Side-chain recognition between a nanobody and ribosomal protein uS15c

The surface covered on small ribosomal subunit protein uS15c was largely helical, with leucines set among arginines and a glutamate, and it extended onto a loop near the end of the chain. The binder was a nanobody, which met this surface with its three variable loops (CDR1, CDR2 and CDR3) and part of its framework. Structures and binding verdicts alike were computed, and none was measured.

Target sequence: MKKNSFISVISDEKKEENKGSVEFQVFCFTNKIRRLTLHLELHKKDYSSQRGLRKTLGKRQRLLAYLLKINGVRYKELISKLNIRELKTR

Starting nanobody: EVQLVESGGGLVQPGGSLRLSCTASGMINSNNSMGWYRQAPGNQRELAATILDDGFTLYADSVKGRFTISRDKNTVYLQMNSLKPEDTAVYYCHLKDFTLYGFGVKYWGQGTQVTVSS

Structure prediction before any mutation:
Amino acid sequence: MKKNSFISVISDEKKEENKGSVEFQVFCFTNKIRRLTLHLELHKKDYSSQRGLRKTLGKRQRLLAYLLKINGVRYKELISKLNIRELKTR
Amino acid sequence: EVQLVESGGGLVQPGGSLRLSCTASGMINSNNSMGWYRQAPGNQRELAATILDDGFTLYADSVKGRFTISRDKNTVYLQMNSLKPEDTAVYYCHLKDFTLYGFGVKYWGQGTQVTVSS
Repeated sequence: MKKNSFISVISDEKKEENKGSVEFQVFCFTNKIRRLTLHLELHKKDYSSQRGLRKTLGKRQRLLAYLLKINGVRYKELISKLNIRELKTR
Repeated sequence: EVQLVESGGGLVQPGGSLRLSCTASGMINSNNSMGWYRQAPGNQRELAATILDDGFTLYADSVKGRFTISRDKNTVYLQMNSLKPEDTAVYYCHLKDFTLYGFGVKYWGQGTQVTVSS
């Protein structure tokens, strides 16, 4: 059901605004981050992918910070669903 | 903490098959990958195969088409077919927890010996 959990989340939001949403973008970045992390275990000298991983981490961090600022409830729900560690406060 | 227990290693002839299993126990975050690394004498430990919680798989080029990784929740399996002498190594079960912005904590099993020899 884990792929179905992603599909289930998307299905619930699909009828409204799921593809442009902050939550969907964070989810996509999270999947990219996980796959790049594993890819780099096999290809440790792939510096292009290392750069891509750092950029993607930064993009996700900025979206999470934005979501936290505008809607703490949505932020908390997203972090829980994706099992992502909460952002440090400034 | 997470504990990993491997089984299924042994001695097999070239062309043979083995099936490794590993069960993770303890405080397991659902956002993880499980997989197998291997280390031959005199070499560095290298990733052989890994599988994410969502079913995404990745294989080293040296095992593609011969090894198949699968999982059932917190148990991961490695079906190793068409084994070659160069597959001889200690195989370590591995779990990577992705709770820290993609910089997950890594856990290792004790290792199980696979020997492919005539």

Numbering runs sequentially along each chain rather than by an antibody scheme. Each candidate was made from, and compared with, the best design so far, called the working design.

The first candidate carried Thr99→Trp in CDR3, where threonine only grazed Asn83 and Arg85 of the target loop. The modelled interaction got weaker. Tryptophan lay against target Asn83, but its bulky ring may have been awkward to accommodate so close to the loop.

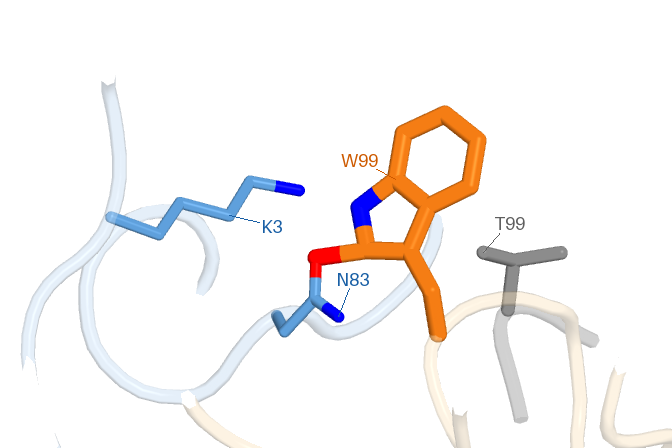
Thr99→Trp near target Lys3 and Asn83, with the old side chain in gray, the new one in orange and target residues in blue. Dashes in these pictures mark polar contacts in a single prediction; the text goes by what most predictions agree on, which may be fewer bonds.

Phe56→Ile, in CDR2, replaced a ring that rested on target Arg35. This candidate underperformed badly in silico, and no reliable pose emerged. An aromatic face can stack against the flat, charged end of arginine, an interaction that branched isoleucine presumably could not reproduce.

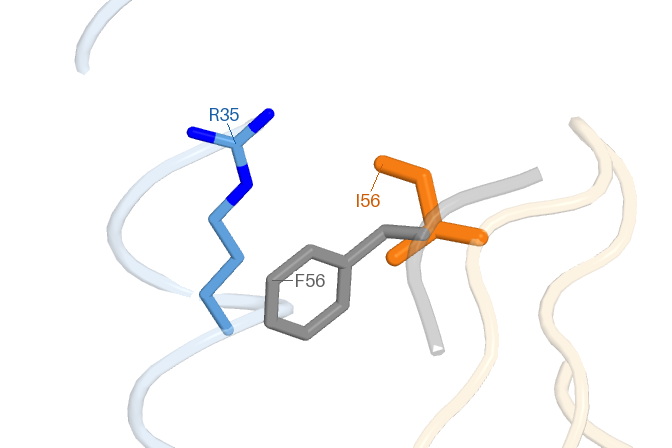
Phe56→Ile beside target Arg35.

Gly102→Ala added a methyl group in CDR3, where glycine brushed target Ile33 and Thr37. The candidate was expected to be a weaker binder. Alanine brushed the same residues and target Leu57 without packing firmly. The contacts did not explain the loss, though the loop may have needed glycine's backbone freedom.

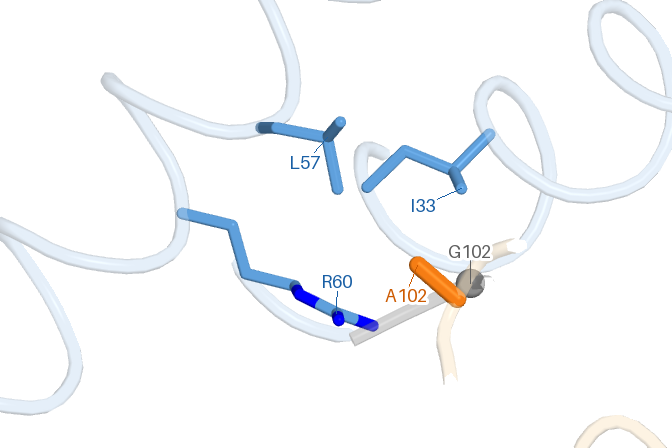
Gly102→Ala with target Ile33, Leu57 and Arg60.

Binder Leu58, which lay against Leu38 and Leu42 on the target helix, was tested with Leu58→Trp. The modelled interaction became far weaker, and the nanobody could not be placed with confidence. The large, rigid indole probably did not fit where leucine had nestled against other leucines.

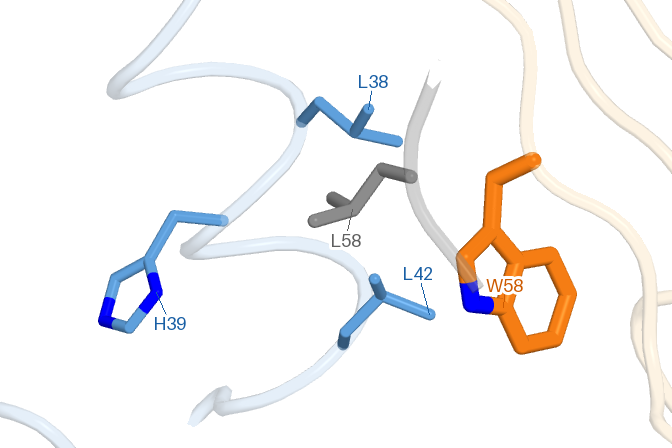
Leu58→Trp with target Leu38, His39 and Leu42.

The next candidate combined Phe56→Ser with Leu100→Lys, replacing residues that leaned on target Arg35 and Arg85, respectively. It was expected to be a much weaker binder and yielded no trustworthy pose. Serine removed the ring and lysine brought positive charge toward an arginine, so either or both could have been responsible.

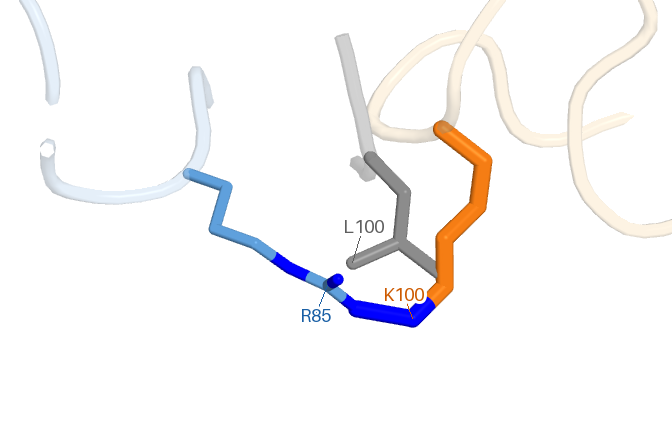
Leu100→Lys beside target Arg85.

Asn29→Phe in CDR1 was paired with Lys96→Arg in CDR3. The asparagine had hydrogen-bonded to target Asn83, and the lysine had rested on target Thr37. The pair outperformed the starting nanobody in silico and was carried forward as the working design. Phe29 packed against target Ile84 and Arg85, while Arg96 stayed on Thr37 and formed a salt bridge with target Glu41, which binder Lys106 relinquished. Nonpolar cover for the loop and arginine's longer reach were both plausible contributors, but their effects were not separated.

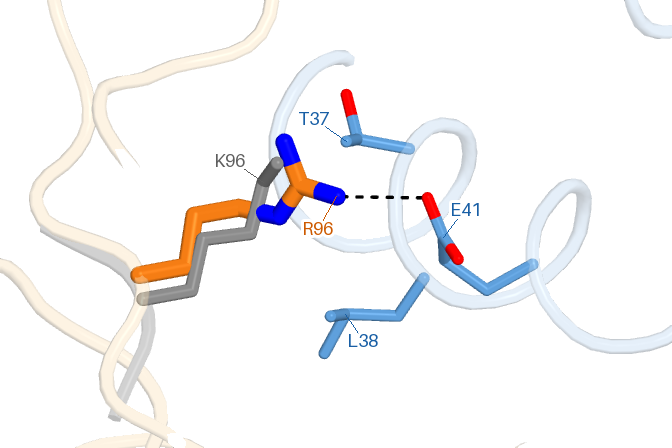
Lys96→Arg with target Thr37, Leu38 and Glu41.

In this working design, binder Thr99 packed against target Arg85 and Leu87, and Thr99→Ser removed its methyl group. The modelled interaction weakened. Serine made only glancing contact with target Asn83 and Arg85. Together with the tryptophan result, this suggested a site suited to a compact, branched side chain.

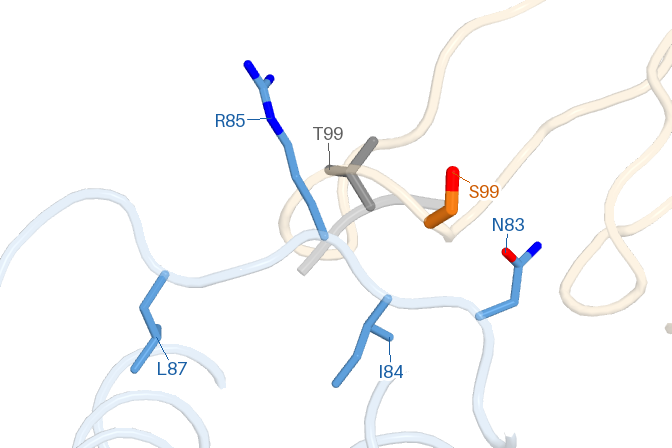
Thr99→Ser with target Asn83, Ile84, Arg85 and Leu87.

Asn31→Ile altered a CDR1 residue that hydrogen-bonded to target Arg34 and the backbone of Leu82, and also packed on Arg34 and Ile84. The candidate underperformed in silico. Isoleucine packed against target Phe6, Arg34, Leu82 and Ile84, and binder Tyr101 reached target Leu87, but the amide's hydrogen bonds were gone. Added nonpolar contact apparently did not repay the loss of well-placed polar bonds.

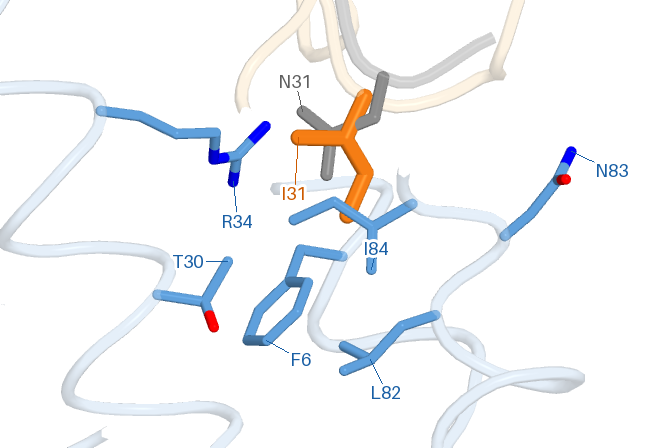
Asn31→Ile with target Phe6, Arg34, Leu82 and Ile84.

Asp54→Asn and Phe56→His came together in CDR2, where the aspartate formed salt bridges with target Arg34 and Arg35 and the phenylalanine covered Arg35. Weaker binding was expected of this candidate. Asn54 merely skimmed Arg34, and His56 held no lasting contact with the target. The lost charge and the smaller, more polar ring may each have loosened the hold on the arginines.

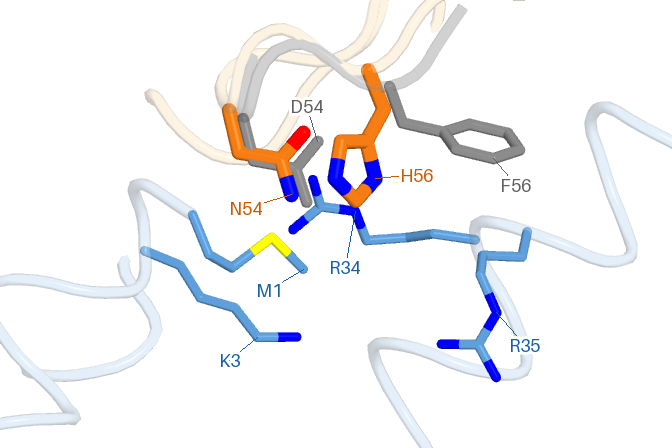
Asp54→Asn and Phe56→His with target Arg34 and Arg35.

Phe98→Trp enlarged a CDR3 ring seated on target Arg34, Thr37 and Leu38. The modelled interaction weakened sharply. Tryptophan touched the same residues, yet binder Ser33 lost its packing on Leu38 and binder Arg96 its packing on Thr37. The larger ring probably wedged its neighbours away from the helix, a cost invisible in its own contacts.

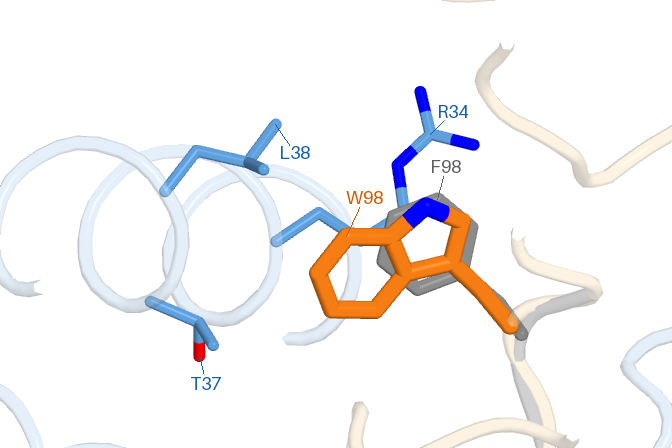
Phe98→Trp with target Arg34, Thr37 and Leu38, the old binder laid onto the new pose.

Asp97→Glu lengthened a CDR3 side chain that formed a salt bridge with target Arg85. This candidate was expected to be a stronger binder and became the working design. Glutamate kept the salt bridge and also packed against the arginine. The extra methylene likely allowed a closer fit without sacrificing the charge pairing.

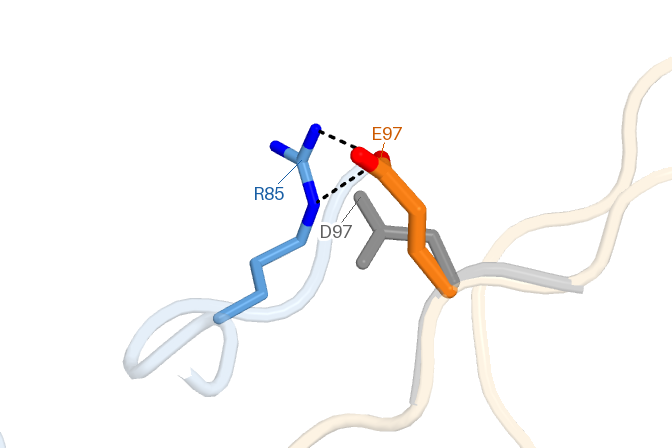
Asp97→Glu beside target Arg85.

Binder Val105 also packed against target Arg85, and Val105→Glu placed another acid there. The candidate underperformed the working design in silico. Glutamate scarcely reached the arginine, while binder Phe29 lost its packing on target Asn83 and binder Phe98 its packing on target Leu38. The position seemed to call for nonpolar contact, perhaps because binder Glu97 already supplied a countercharge.

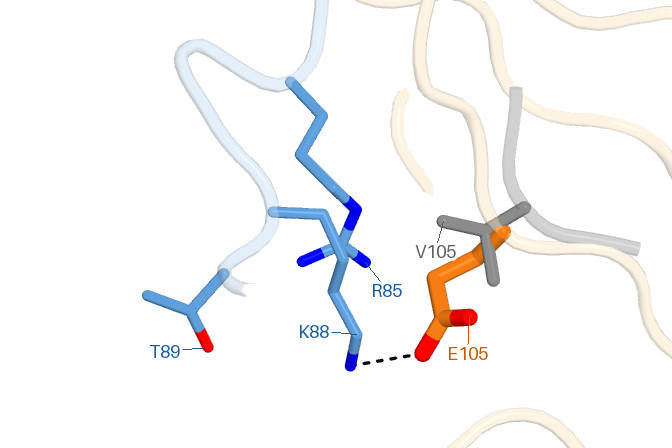
Val105→Glu with target Arg85, Lys88 and Thr89.

Leu52→Trp and Leu58→Pro changed the binder leucines around target Leu38, the former also touching target Arg34 and the latter Leu42. The modelled interaction was far weaker, with no dependable pose. Tryptophan may have crowded the helix, and proline may have distorted the binder's strand while removing leucine's packing. The blame could not be divided.

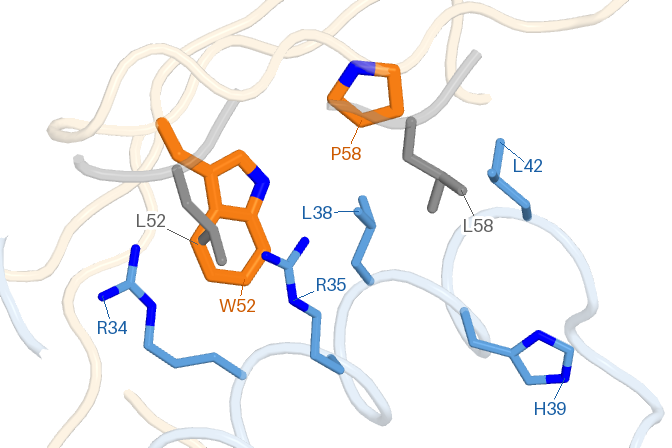
Leu52→Trp and Leu58→Pro with target Arg34, Leu38 and Leu42.

Another candidate joined Asn32→Thr, at a residue that only grazed target Arg34, with Phe56→Gln, at the ring on target Arg35. It was expected to be a weaker binder. Thr32 made no persistent contact, and Gln56 just skimmed Arg35. Binder Phe29 slipped off target Asn83 and Ile84, binder Asn31 changed how it bonded to the Asn83 backbone, and binder Leu47 gained contact with target Glu41. Loss of the phenyl ring fitted the earlier results at position 56, although the CDR1 substitution could also have contributed.

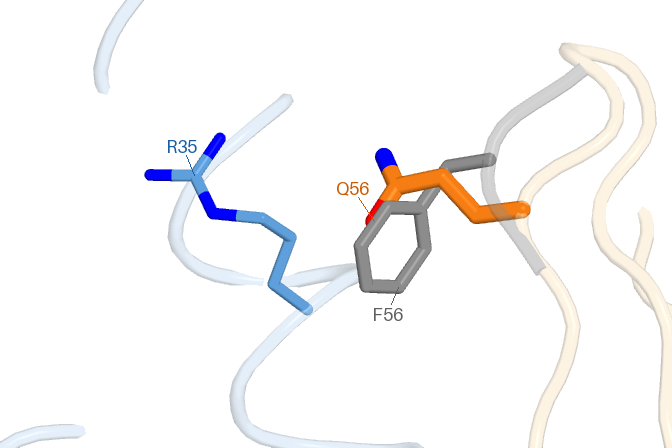
Phe56→Gln beside target Arg35.

By now binder Leu100 packed against target Ile79, Ile84 and Glu86, with its backbone hydrogen-bonded to target Arg60 and the Arg85 backbone. Leu100→Glu put a charge in this setting, and the candidate underperformed severely in silico. Glutamate kept the Arg60 bond but packed on target Leu87 instead. Binder Asn31 and Phe98 lost backbone bonds to the target loop, and Asn31 left Ile84, though binder Phe56 gained contact with target Leu38. A charge was probably unwelcome between isoleucines and beside another glutamate, an inference consistent with the earlier lysine candidate.

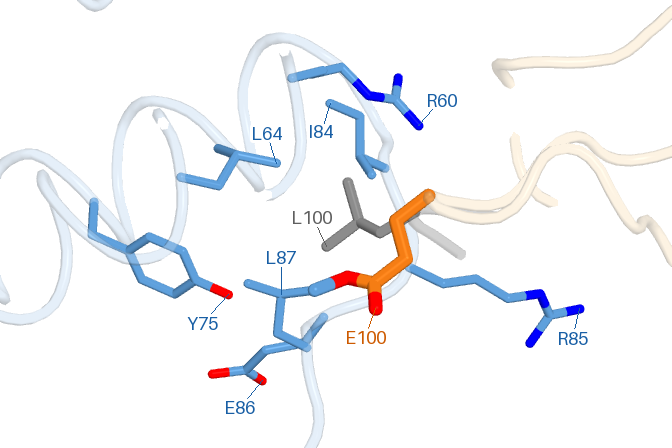
Leu100→Glu with target Arg60, Ile84, Arg85, Glu86 and Leu87.

Gly104→Ser changed a CDR3 residue that had no steady contact with the target. The modelled interaction got stronger, and the candidate became the working design. Serine itself only brushed target Thr37, but elsewhere the backbone of binder Ser30 bonded to target Asn83, binder Arg96 packed on target Glu41, and binder Phe103 packed on target Leu87. The benefit was probably indirect, with serine steadying a useful shape of CDR3.

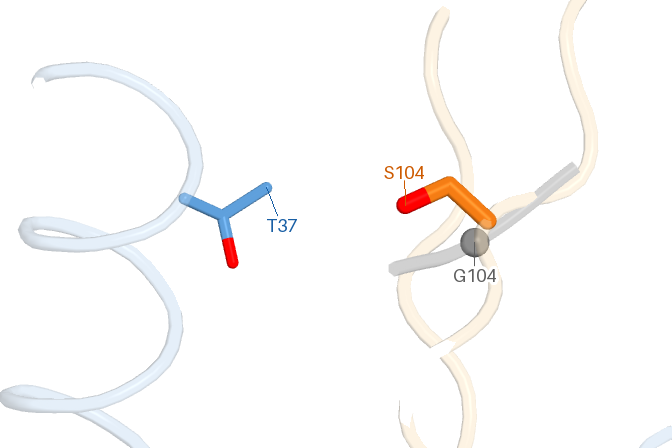
Gly104→Ser near target Thr37.

Val105→Ile extended the binder side chain resting on target Arg85. The modelled interaction was essentially unchanged, and valine was retained. Isoleucine packed on target Leu87 as well as Arg85. Set beside the glutamate result, this suggested that nonpolar character mattered here more than a little extra size.

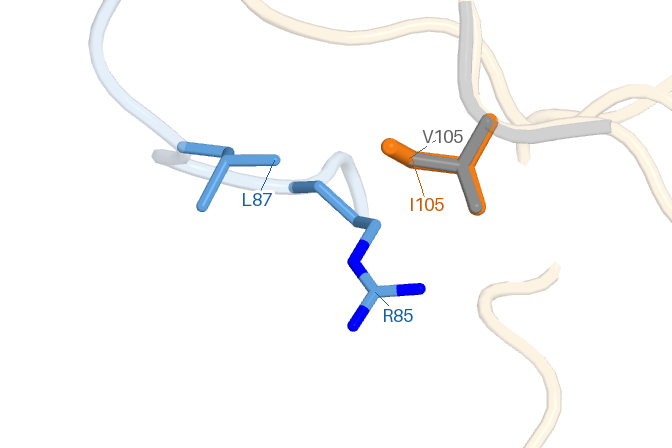
Val105→Ile with target Arg85 and Leu87.

Leu58→Tyr was combined with Arg96→Leu. The leucine had packed on target Leu38 and Leu42, while the arginine had packed on target Thr37 and Glu41 and paired with the latter's charge. The candidate was expected to be a weaker binder. Tyr58 kept leucine's partners, added target Arg35 and His39, and hydrogen-bonded to the Arg35 backbone, whereas Leu96 only grazed Leu38. Contacts along the target loop also shifted, with gains and losses. The missing salt bridge may have outweighed tyrosine's broader contact, but neither substitution was tested alone.

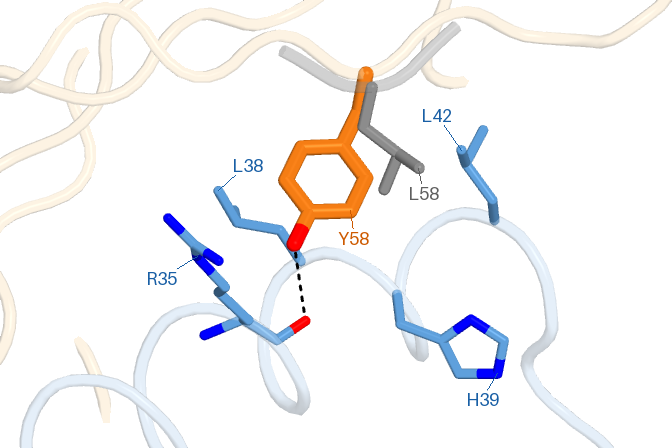
Leu58→Tyr with target Arg35, Leu38, His39 and Leu42.

The best design overall carried Asn29→Phe, Lys96→Arg, Asp97→Glu and Gly104→Ser. It far outperformed the starting nanobody in silico, and its interface was predicted with confidence.

Final nanobody: EVQLVESGGGLVQPGGSLRLSCTASGMIFSNNSMGWYRQAPGNQRELAATILDDGFTLYADSVKGRFTISRDKNTVYLQMNSLKPEDTAVYYCHLREFTLYGFSVKYWGQGTQVTVSS

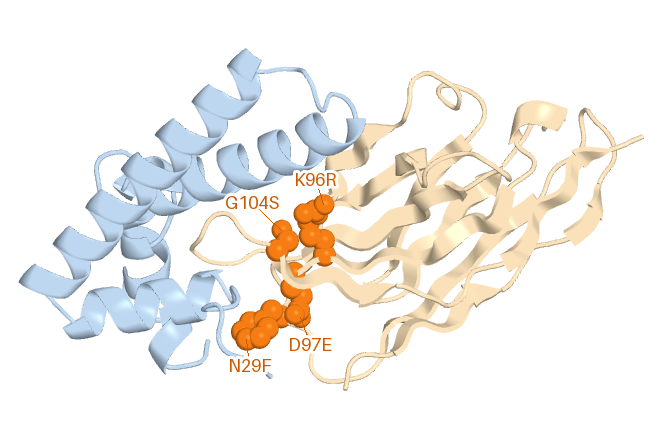
The final complex, with the target in pale blue, the binder in pale orange and side chains that differ from the start as orange spheres.

On the target helix, the predictions favored close-fitting nonpolar side chains flanked by complementary charges. Binder Leu52, Leu58 and Phe98 covered target Leu38 and its neighbours, and Phe56 lay on target Arg35. Binder Asp53 and Asp54 paired with target Arg34, while Arg96 paired with target Glu41, although the charges at 54 and 96 were tested only alongside other substitutions.

Along the target loop, the predictions favored a hydrogen-bonding amide at binder position 31, compact threonine at 99 and leucine at 100 against the target isoleucines. Target Arg85 was best served by glutamate at 97 and valine or isoleucine at 105, and it also lay under Phe29, which arrived together with Arg96. Within CDR3, glycine was preferred at 102 and serine at 104. The predictions disfavored tryptophan at 58, 98 or 99, charge at 100 or 105, giving up the phenyl ring at 56, and trading the hydrogen bonds of Asn31 for nonpolar contact.